Changing an antibody Fv against the toxin HipA

A lone arginine on a helix is the only charged residue at this site on HipA, a toxin from Burkholderiales. Small polar and hydrophobic residues surround it. Every structure and effect on binding described here comes from a prediction model, not from a laboratory test.

Target: MKQILSVPDQVGPLLQAARKSAGLSQTALAERLGISQSRLSAMELNPASISLAQLLALCGALNLELQVLAKARTADHRAPEW

Starting design: VH: QVQLQQWGAGLLKPSETLSLTCAVYGGSLSRYLWSWIRQPPGKGLEWIGEIFNREITDYNPSLKSRVTISVDTSKNQFSLKLSSVTAADTAVYYCARLNLPEGSKFLENWGQGTLVTVSS VL: DVVMTQSPLSLPVTPGEPASISCRSSQSLLHPFLGISLDWYLQKPGQSPQLLIYLVSSRASGVPDRFSGSGSGTDFTLKISRVEAEDVGVYYCMQSSFRPPTFGQGTKVEIK

Here is the predicted structure of the unmutated complex.
């Protein structure tokens, strides 16, 4: 399943849903990361507080990957490949 | 800016329960961590614990068995209870807001402090 | 618990001169997920503590640029480039990389 991320407010619900799909409580994930449940809960509800390094680590722990893709162009010629 | 004012009983006997309240002005309790810290006379600071989103708490392991932090959202207040006090619990107690930029945790907007003395 | 040790514990200074306060942790403060969470607070006489520096080196809003923080691993330093009379009080470092957050014992800065 893929989700387009455009604003920080989408990140919290995405992480929460991925955690629940993995069958993890906040306490279980927080223990895995070596942080308190209160800190993890605050990050899920305040996604702008999450650093890039922390977001990547959370994605790794939740079996997610971040992809950066060039947006499709309307021209009928070559699109960039990355 | 956010301002915190605190109050509670300043003189207790051993075995009583310490009870302090912190009122938050100029902001909501929601989406922030709220903390209690204490400072024994002539000594340094000790983090007691924190609460997020009304119910999610984290307590200093040294105090965990005796500490409860709770929220009254209708009054925009949070409180500390510390049971079974002894003279070692004599301190100035502070409430503070915890901010979380980039996953850091620092204490801002401290209350004015409340001296609590436990008689010997 | 991570033990934070400050030195010196007492620092008499002359106005206009630099001051330096050391904070050493009993283990590296580099957390695999959080990074380094090390802050500095000032408690002026008769006042509550106030935040000066967070995340090792970031100045809090309204803090003069004469205050700077640095360090890594186990060794951290707060510097005041030119001490002013209003800078007197007790300085505390605090780590929040590891549970529970812990403070240094404080450094009392006073004008001699």
């Amino acid at each position: 399943m893929k989700q387009i991320l455009s604003v920080p407010d989408q990140v919290g619900p995405l992480l929460q849903a991925a955690r629940k799909s993995a069958g993890l409580s906040q306490t279980a994930l927080a223990e895995r990361l070596g942080i308190s449940q209160s800190r993890l809960s605050a990050m899920e509800l305040n996604p702008a507080s999450i650093s890039l390094a922390q977001l990547l680590a959370l994605c790794g722990a939740l079996n997610l990957e971040l992809q950066v893709l060039a947006k499709a162009r309307t021209a009928d010629h070559r699109a960039p490949e990355w | 800016q956010v301002q915190l004012q605190q109050w509670g009983a300043g003189l207790l006997k051993p075995s009583e329960t310490l009870s302090l309240t912190c009122a938050v002005y100029g902001g909501s309790l929601s989406r922030y961590l709220w903390s209690w810290i204490r400072q024994p006379p002539g000594k340094g600071l000790e983090w007691i614990g924190e609460i997020f989103n009304r119910e999610i708490t984290d307590y200093n392991p040294s105090l965990k068995s005796r500490v409860t932090i709770s929220v009254d959202t209708s009054k925009n207040q949070f409180s500390l209870k510390l049971s079974s006090v002894t003279a070692a619990d004599t301190a100035v107690y502070y409430c503070a807001r915890l901010n979380l930029p980039e996953g850091s945790k620092f204490l801002e907007n401290w209350g004015q402090g409340t001296l609590v003395t436990v008689s010997s | 618990d991570v033990v934070m040790t400050q030195s010196p514990l007492s620092l008499p200074v002359t106005p206009g001169e630099p001051a330096s306060i050391s904070c050493r942790s009993s283990q590296s403060l580099l957390h695999p997920f959080l990074g380094i969470s090390l802050d500095w607070y000032l408690q002026k006489p008769g006042q509550s503590p106030q935040l000066l520096i967070y995340l090792v080196s970031s100045r809090a809003s309204g803090v003069p640029d004469r205050f700077s923080g640095s360090g890594s691993g186990t060794d951290f330093t707060l510097k005041i480039s030119r001490v002013e009379a209003e800078d007197v009080g007790v300085y505390y470092c605090m780590q929040s990389s590891f549970r529970p957050p812990t403070f240094g014992q404080g450094t009392k800065v006073e004008i001699k």

Numbering runs sequentially along each chain. Binder residues are marked heavy or light, and unmarked residues are the target's. Each step starts from the incumbent, the best design so far.

Step 1. Light Ser58Thr alters a CDR-L2 residue with no steady target contact. With it, the binder is predicted to grip the target about the same. The threonine makes no lasting contact either, which probably explains the tie, and is not kept.

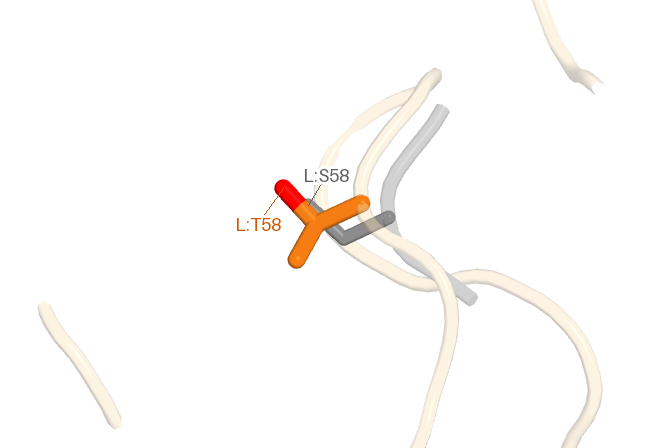
Light Ser58Thr has no target residue close enough to draw; close-ups show old side chains gray, new ones orange and target residues blue. Here and below, any dashes link polar atoms that lie close in one sampled model; the text goes by what most predictions agree on, which may be fewer bonds.

Step 2. The changes are heavy Phe52Ile, heavy Asp58Ser and light Phe33Ile. In CDR-H2, heavy Phe52 rests on Ser41, Ala42 and Leu45, and heavy Asp58 on Ser36. Light Phe33, in CDR-L1, fills a largely hydrophobic patch of Leu33, Ile35, Met43, Gln54, Ala57 and Leu58. The mutant is expected to bind far less avidly than the incumbent. No reliable pose emerges, possibly because both aromatic rings are gone.

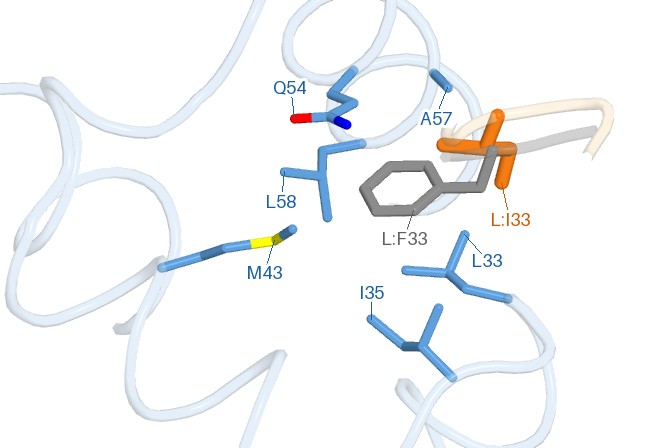
Light Phe33Ile is laid onto the incumbent's pose near Leu33, Ile35, Met43 and Leu58.

Step 3. Heavy Asp58Gly and light Phe33Ser replace the residues on Ser36 and the hydrophobic patch, while heavy Ser104Asp alters a CDR-H3 residue that grazes Arg39. This binder is modelled to engage the target far less tightly. Its position is uncertain. Serine seems too small and polar for the patch, though any of the changes could contribute.

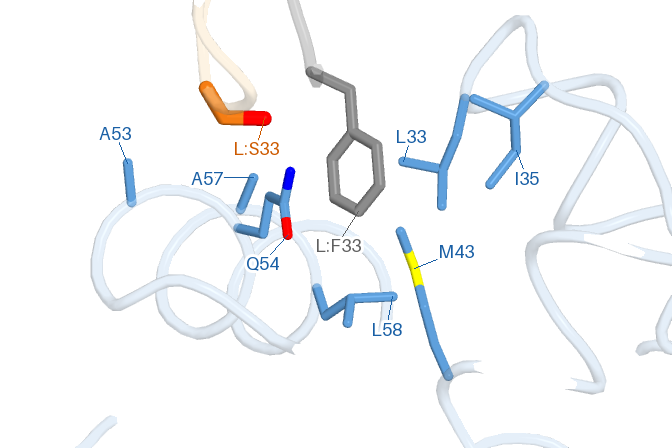
Light Phe33Ser is laid onto the incumbent's pose near Ile35, Met43, Ala57 and Leu58.

Step 4. Heavy Glu50Ser shortens a CDR-H2 side chain that lies against Ser38 and hydrogen-bonds to it. With this change alone, the predicted grip is far worse. The model cannot place the binder confidently, suggesting that the glutamate's reach or charge helps anchor it.

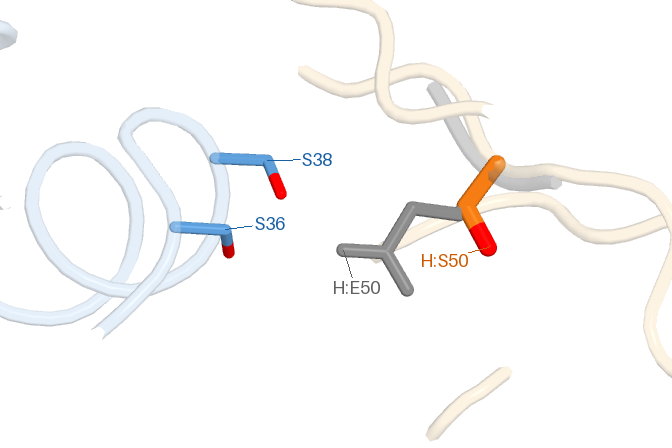
Heavy Glu50Ser is laid onto the incumbent's pose near Ser36 and Ser38.

Step 5. Heavy Phe52Ile and heavy Asp58Gly return, joined by heavy Leu100Val at a CDR-H3 residue touching Ala42. The mutant is expected to bind less avidly. Heavy Ile52 keeps the ring's partners and adds Ser38, but heavy Gly58 leaves Ser36 and heavy Val100 shifts to Ser49. Heavy Arg31 loses its hydrogen bond to the Leu45 backbone. The smaller side chains may fit less snugly.

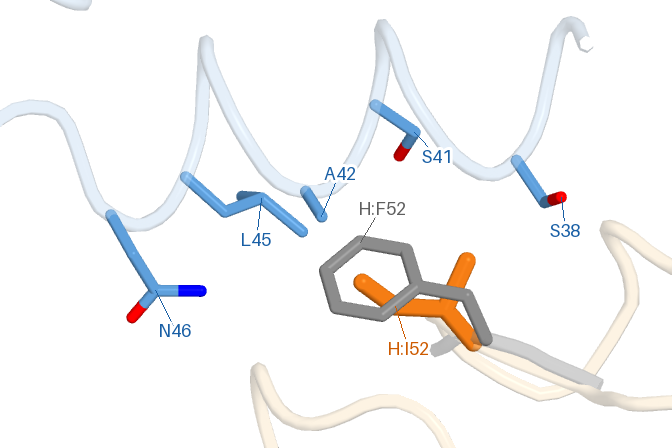
Heavy Phe52Ile is shown with Ser38, Ser41, Ala42 and Leu45.

Step 6. Light His31Ser replaces a CDR-L1 ring that sits on Gly34 and hydrogen-bonds to its backbone. The binder bearing it is predicted to engage less tightly. Serine makes no steady contact, probably being too short to reach that loop. CDR-H3 also trades backbone hydrogen bonds, with heavy Glu102 releasing Ser49 and Gln54.

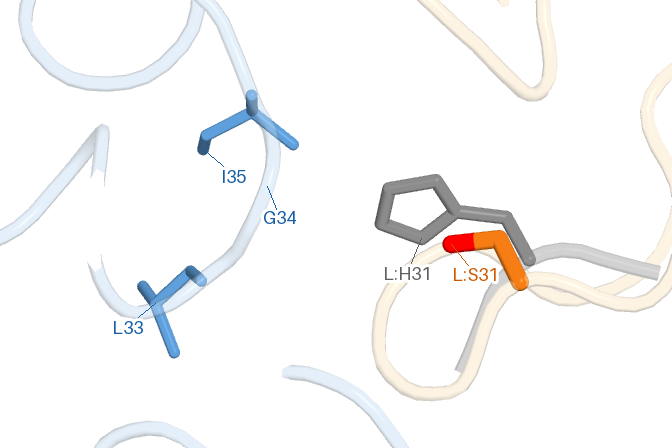
Light His31Ser is shown with Leu33, Gly34 and Ile35.

Step 7. Heavy Arg31Phe and heavy Leu33Ile, both in CDR-H1, accompany light Phe33Gln at the hydrophobic patch. Heavy Arg31 hydrogen-bonds to Leu45 and Asn46, and heavy Leu33 touches Ser38 and Ala42. With these changes, the computed grip is far worse. No dependable pose results. A polar amide on the patch is one plausible cause.

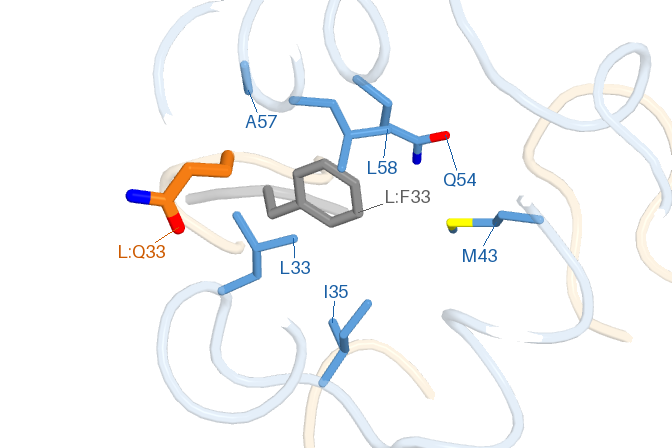
Light Phe33Gln is laid onto the incumbent's pose near Leu33, Ile35, Met43 and Leu58.

Step 8. Heavy Ile56Met alters a CDR-H2 contact with Gln37 and Ser38, heavy Asp58Glu lengthens the residue on Ser36, and light Phe33Leu replaces the ring on the patch. The mutant is expected to bind far less avidly. Its placement is unreliable. All three changes are conservative, so shape may matter as much as chemical class.

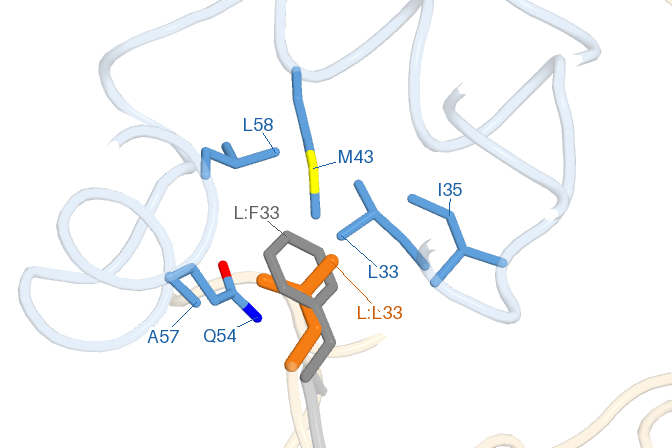
Light Phe33Leu is shown with Leu33, Ile35, Met43 and Leu58.

Step 9. Heavy Phe52Ile recurs with heavy Asn53Leu, at a residue that brushes Leu45, and light Phe33Tyr, which adds a hydroxyl at the patch. This binder is modelled to engage far less tightly. Again the pose is unresolved. Heavy Ile52 allowed a pose in step 5, so suspicion falls on the other changes or the combination.

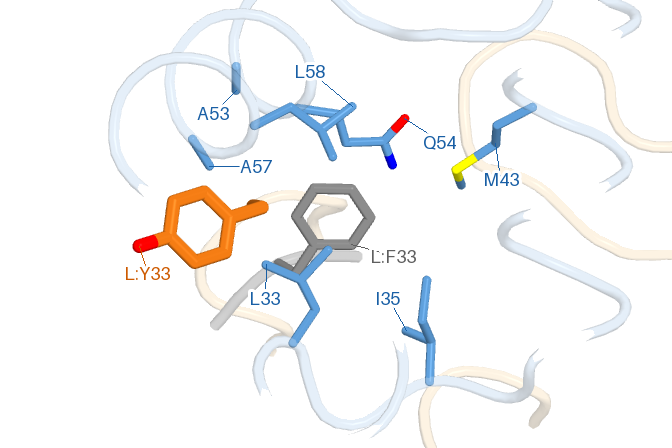
Light Phe33Tyr is laid onto the incumbent's pose near Ile35, Met43, Ala57 and Leu58.

Step 10. Light Phe33Tyr now comes with heavy Phe52Leu and heavy Leu100Ile, both at residues touching Ala42. With these, the binder is predicted to grip worse. Light Tyr33 touches Leu33, Ala57 and Ala61 but loses Ile35, Met43, Gln54 and Leu58, perhaps because its hydroxyl resists burial. Heavy Leu52 loses Leu45, while heavy Ile100 adds Ser49. The original incumbent still stands.

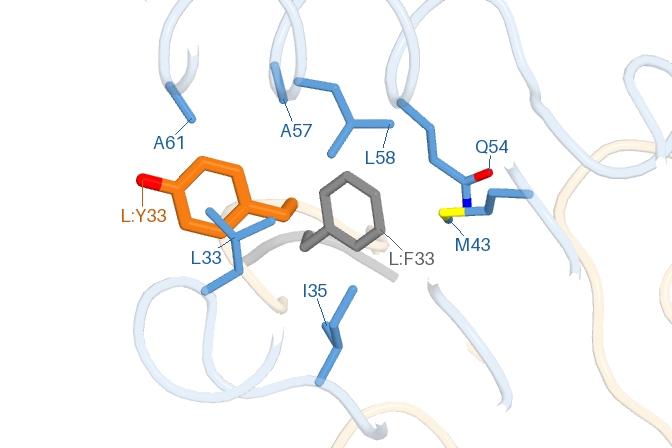
Light Phe33Tyr is shown with Leu33, Ile35, Met43, Ala57 and Ala61.

Step 11. The changes are heavy Leu33Ile, over Ser38 and Ala42, and heavy Asn53Glu and heavy Pro101Val, at residues that skim Leu45 and Ser49 respectively. The mutant is expected to bind more avidly and becomes the incumbent. Heavy Ile33 keeps only Ala42, and heavy Val101 still skims Ser49. Heavy Glu53 and heavy Arg31 now press against Leu45. Better cover of that leucine may help, though no change is isolated.

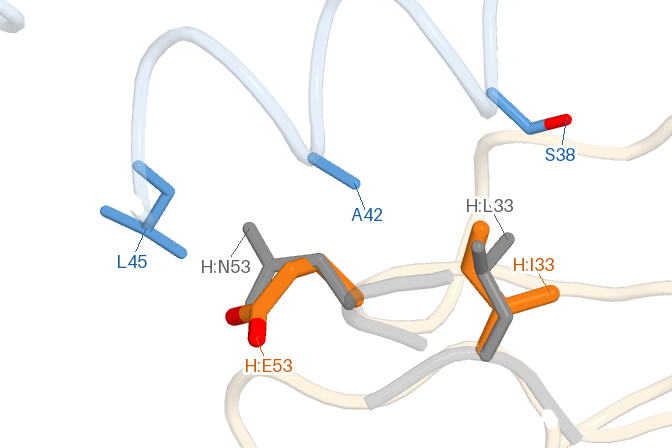
Heavy Leu33Ile and heavy Asn53Glu are shown with Ser38, Ala42 and Leu45.

Step 12. Heavy Arg54Lys alters a CDR-H2 residue without steady target contact. The binder bearing it is predicted to engage about as tightly as the incumbent. Lysine keeps the charge and also stays clear of the target, a likely reason for the tie. It is not kept.

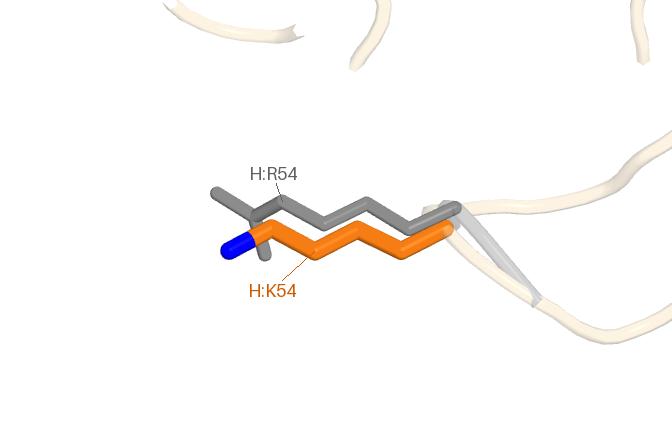
Heavy Arg54Lys is shown, with no target residue close enough to draw.

Step 13. Heavy Arg31Gly removes a side chain on Leu45, heavy Leu100Asn alters one on Ala42 and Ser49, and light Ser96Tyr enlarges a CDR-L3 residue whose backbone hydrogen-bonds to Arg39. With these, the computed grip is far worse. No trustworthy pose appears. Asparagine may be too polar beside Ala42, or tyrosine may crowd Arg39.

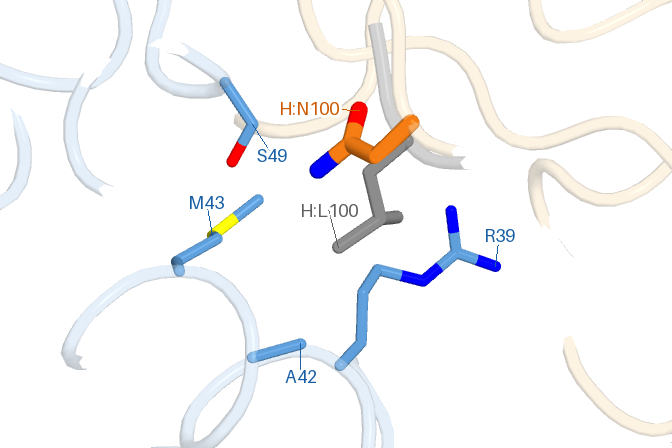
Heavy Leu100Asn is laid onto the incumbent's pose near Arg39, Ala42, Met43 and Ser49.

Step 14. Heavy Arg31Gly again removes the side chain on Leu45, now with heavy Arg54Lys and heavy Leu107Ile, at positions without steady contact. The mutant is expected to bind more avidly and takes over as incumbent. Heavy Gly31 keeps the backbone hydrogen bond to Asn46, heavy Leu100 gains Arg39, and heavy Glu53 leaves Leu45. These contacts do not explain the gain, but the result points to the other changes as the problem in step 13.

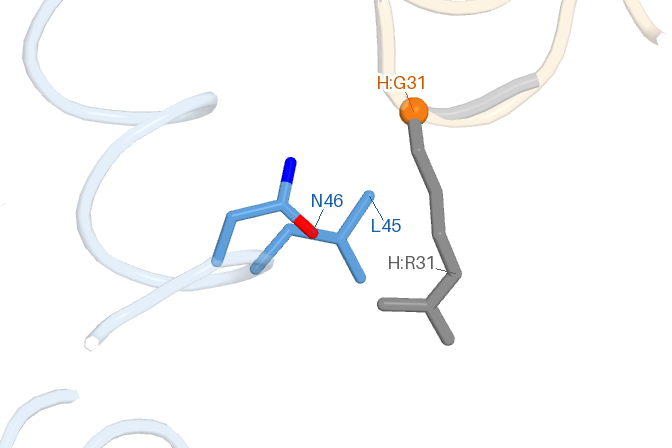
Heavy Arg31Gly is shown with Leu45 and Asn46.

Step 15. Heavy Lys105Phe replaces a CDR-H3 lysine that lies against Arg39, positive charge beside positive charge. The binder bearing it is predicted to engage more tightly and is the new incumbent. The ring covers Arg39, Ala42 and Met43. Heavy Ile33 now touches Arg39, and heavy Glu50 forms a salt bridge with it. The gain probably combines relief of repulsion with broader packing.

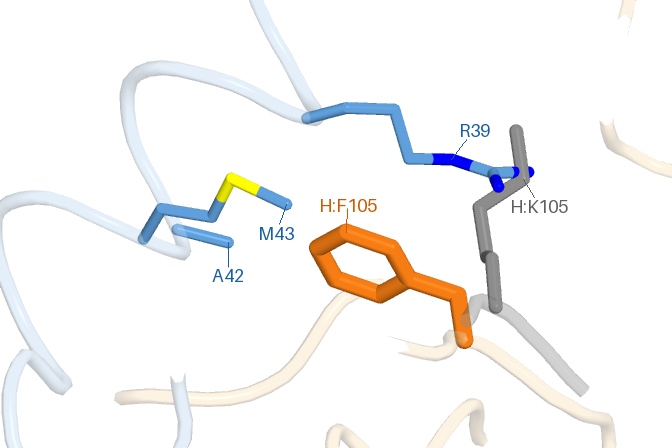
Heavy Lys105Phe is shown with Arg39, Ala42 and Met43.

Step 16. Heavy Phe105Pro replaces that ring on Arg39, Ala42 and Met43. With it, the predicted grip is far worse, and the incumbent stays. Proline touches only Arg39, and the heavy Glu50 salt bridge disappears. Being uncharged is apparently not enough here, although proline may also distort the loop.

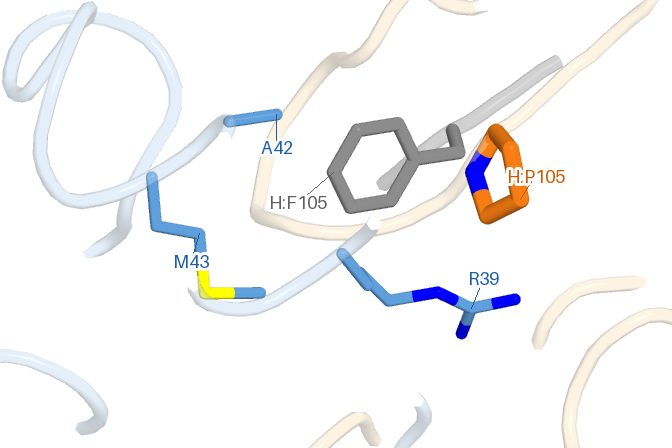
Heavy Phe105Pro is shown with Arg39, Ala42 and Met43.

Step 17. Light Pro101Ser alters a CDR-L3 residue in glancing contact with Arg39. The mutant is expected to bind much as the incumbent does. Serine is just as marginal a contact, which likely explains the tie, and is not kept.

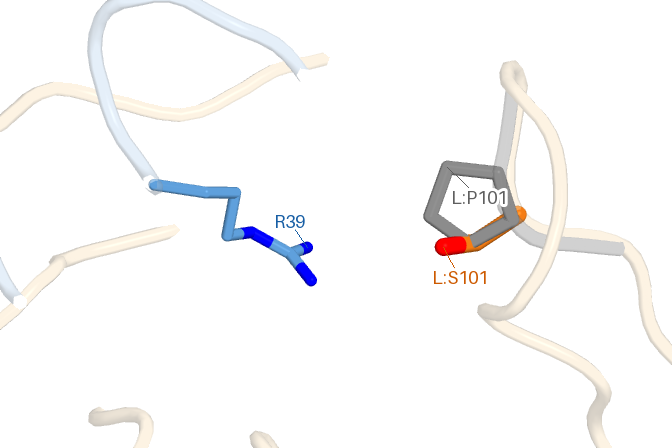
Light Pro101Ser is shown with Arg39.

The best design comes from step 15. It has a confident modelled interface and is predicted to bind far better than the start. Its changes are all in the heavy chain: Arg31Gly, Leu33Ile, Asn53Glu, Arg54Lys, Pro101Val, Lys105Phe and Leu107Ile.

Final design: VH: QVQLQQWGAGLLKPSETLSLTCAVYGGSLSGYIWSWIRQPPGKGLEWIGEIFEKEITDYNPSLKSRVTISVDTSKNQFSLKLSSVTAADTAVYYCARLNLVEGSFFIENWGQGTLVTVSS VL: DVVMTQSPLSLPVTPGEPASISCRSSQSLLHPFLGISLDWYLQKPGQSPQLLIYLVSSRASGVPDRFSGSGSGTDFTLKISRVEAEDVGVYYCMQSSFRPPTFGQGTKVEIK

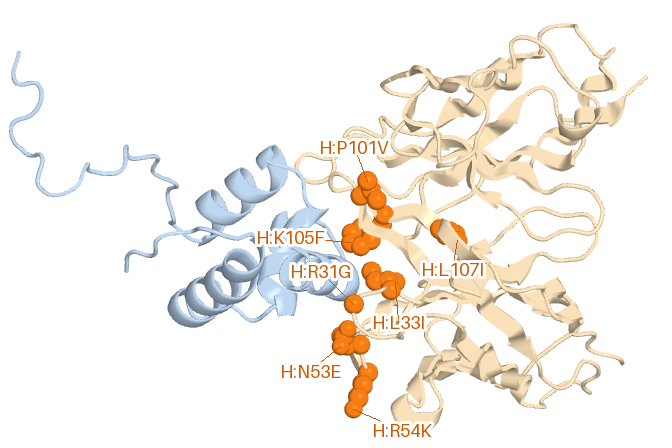
The final complex shows the target pale blue, the binder pale orange and the changed side chains as orange spheres.

The predictions favor meeting Arg39 with an aromatic ring at heavy 105, which also covers Ala42 and Met43, and a glutamate at heavy 50, which also holds Ser38. They favor histidine at light 31 against Gly34. Phenylalanine appears preferred at light 33 on the hydrophobic patch and at heavy 52 over Ala42 and Leu45, as does leucine at heavy 100, though these were only replaced alongside other changes. Backbone hydrogen bonds from heavy Gly31, Glu102 and Gly103 to the target's Asn46, Ser49 and Gln54 complete the main contacts. The predictions argue against lysine or proline at heavy 105, against shortening heavy Glu50 or light His31 to serine, and, less directly, against smaller or more polar residues at light 33.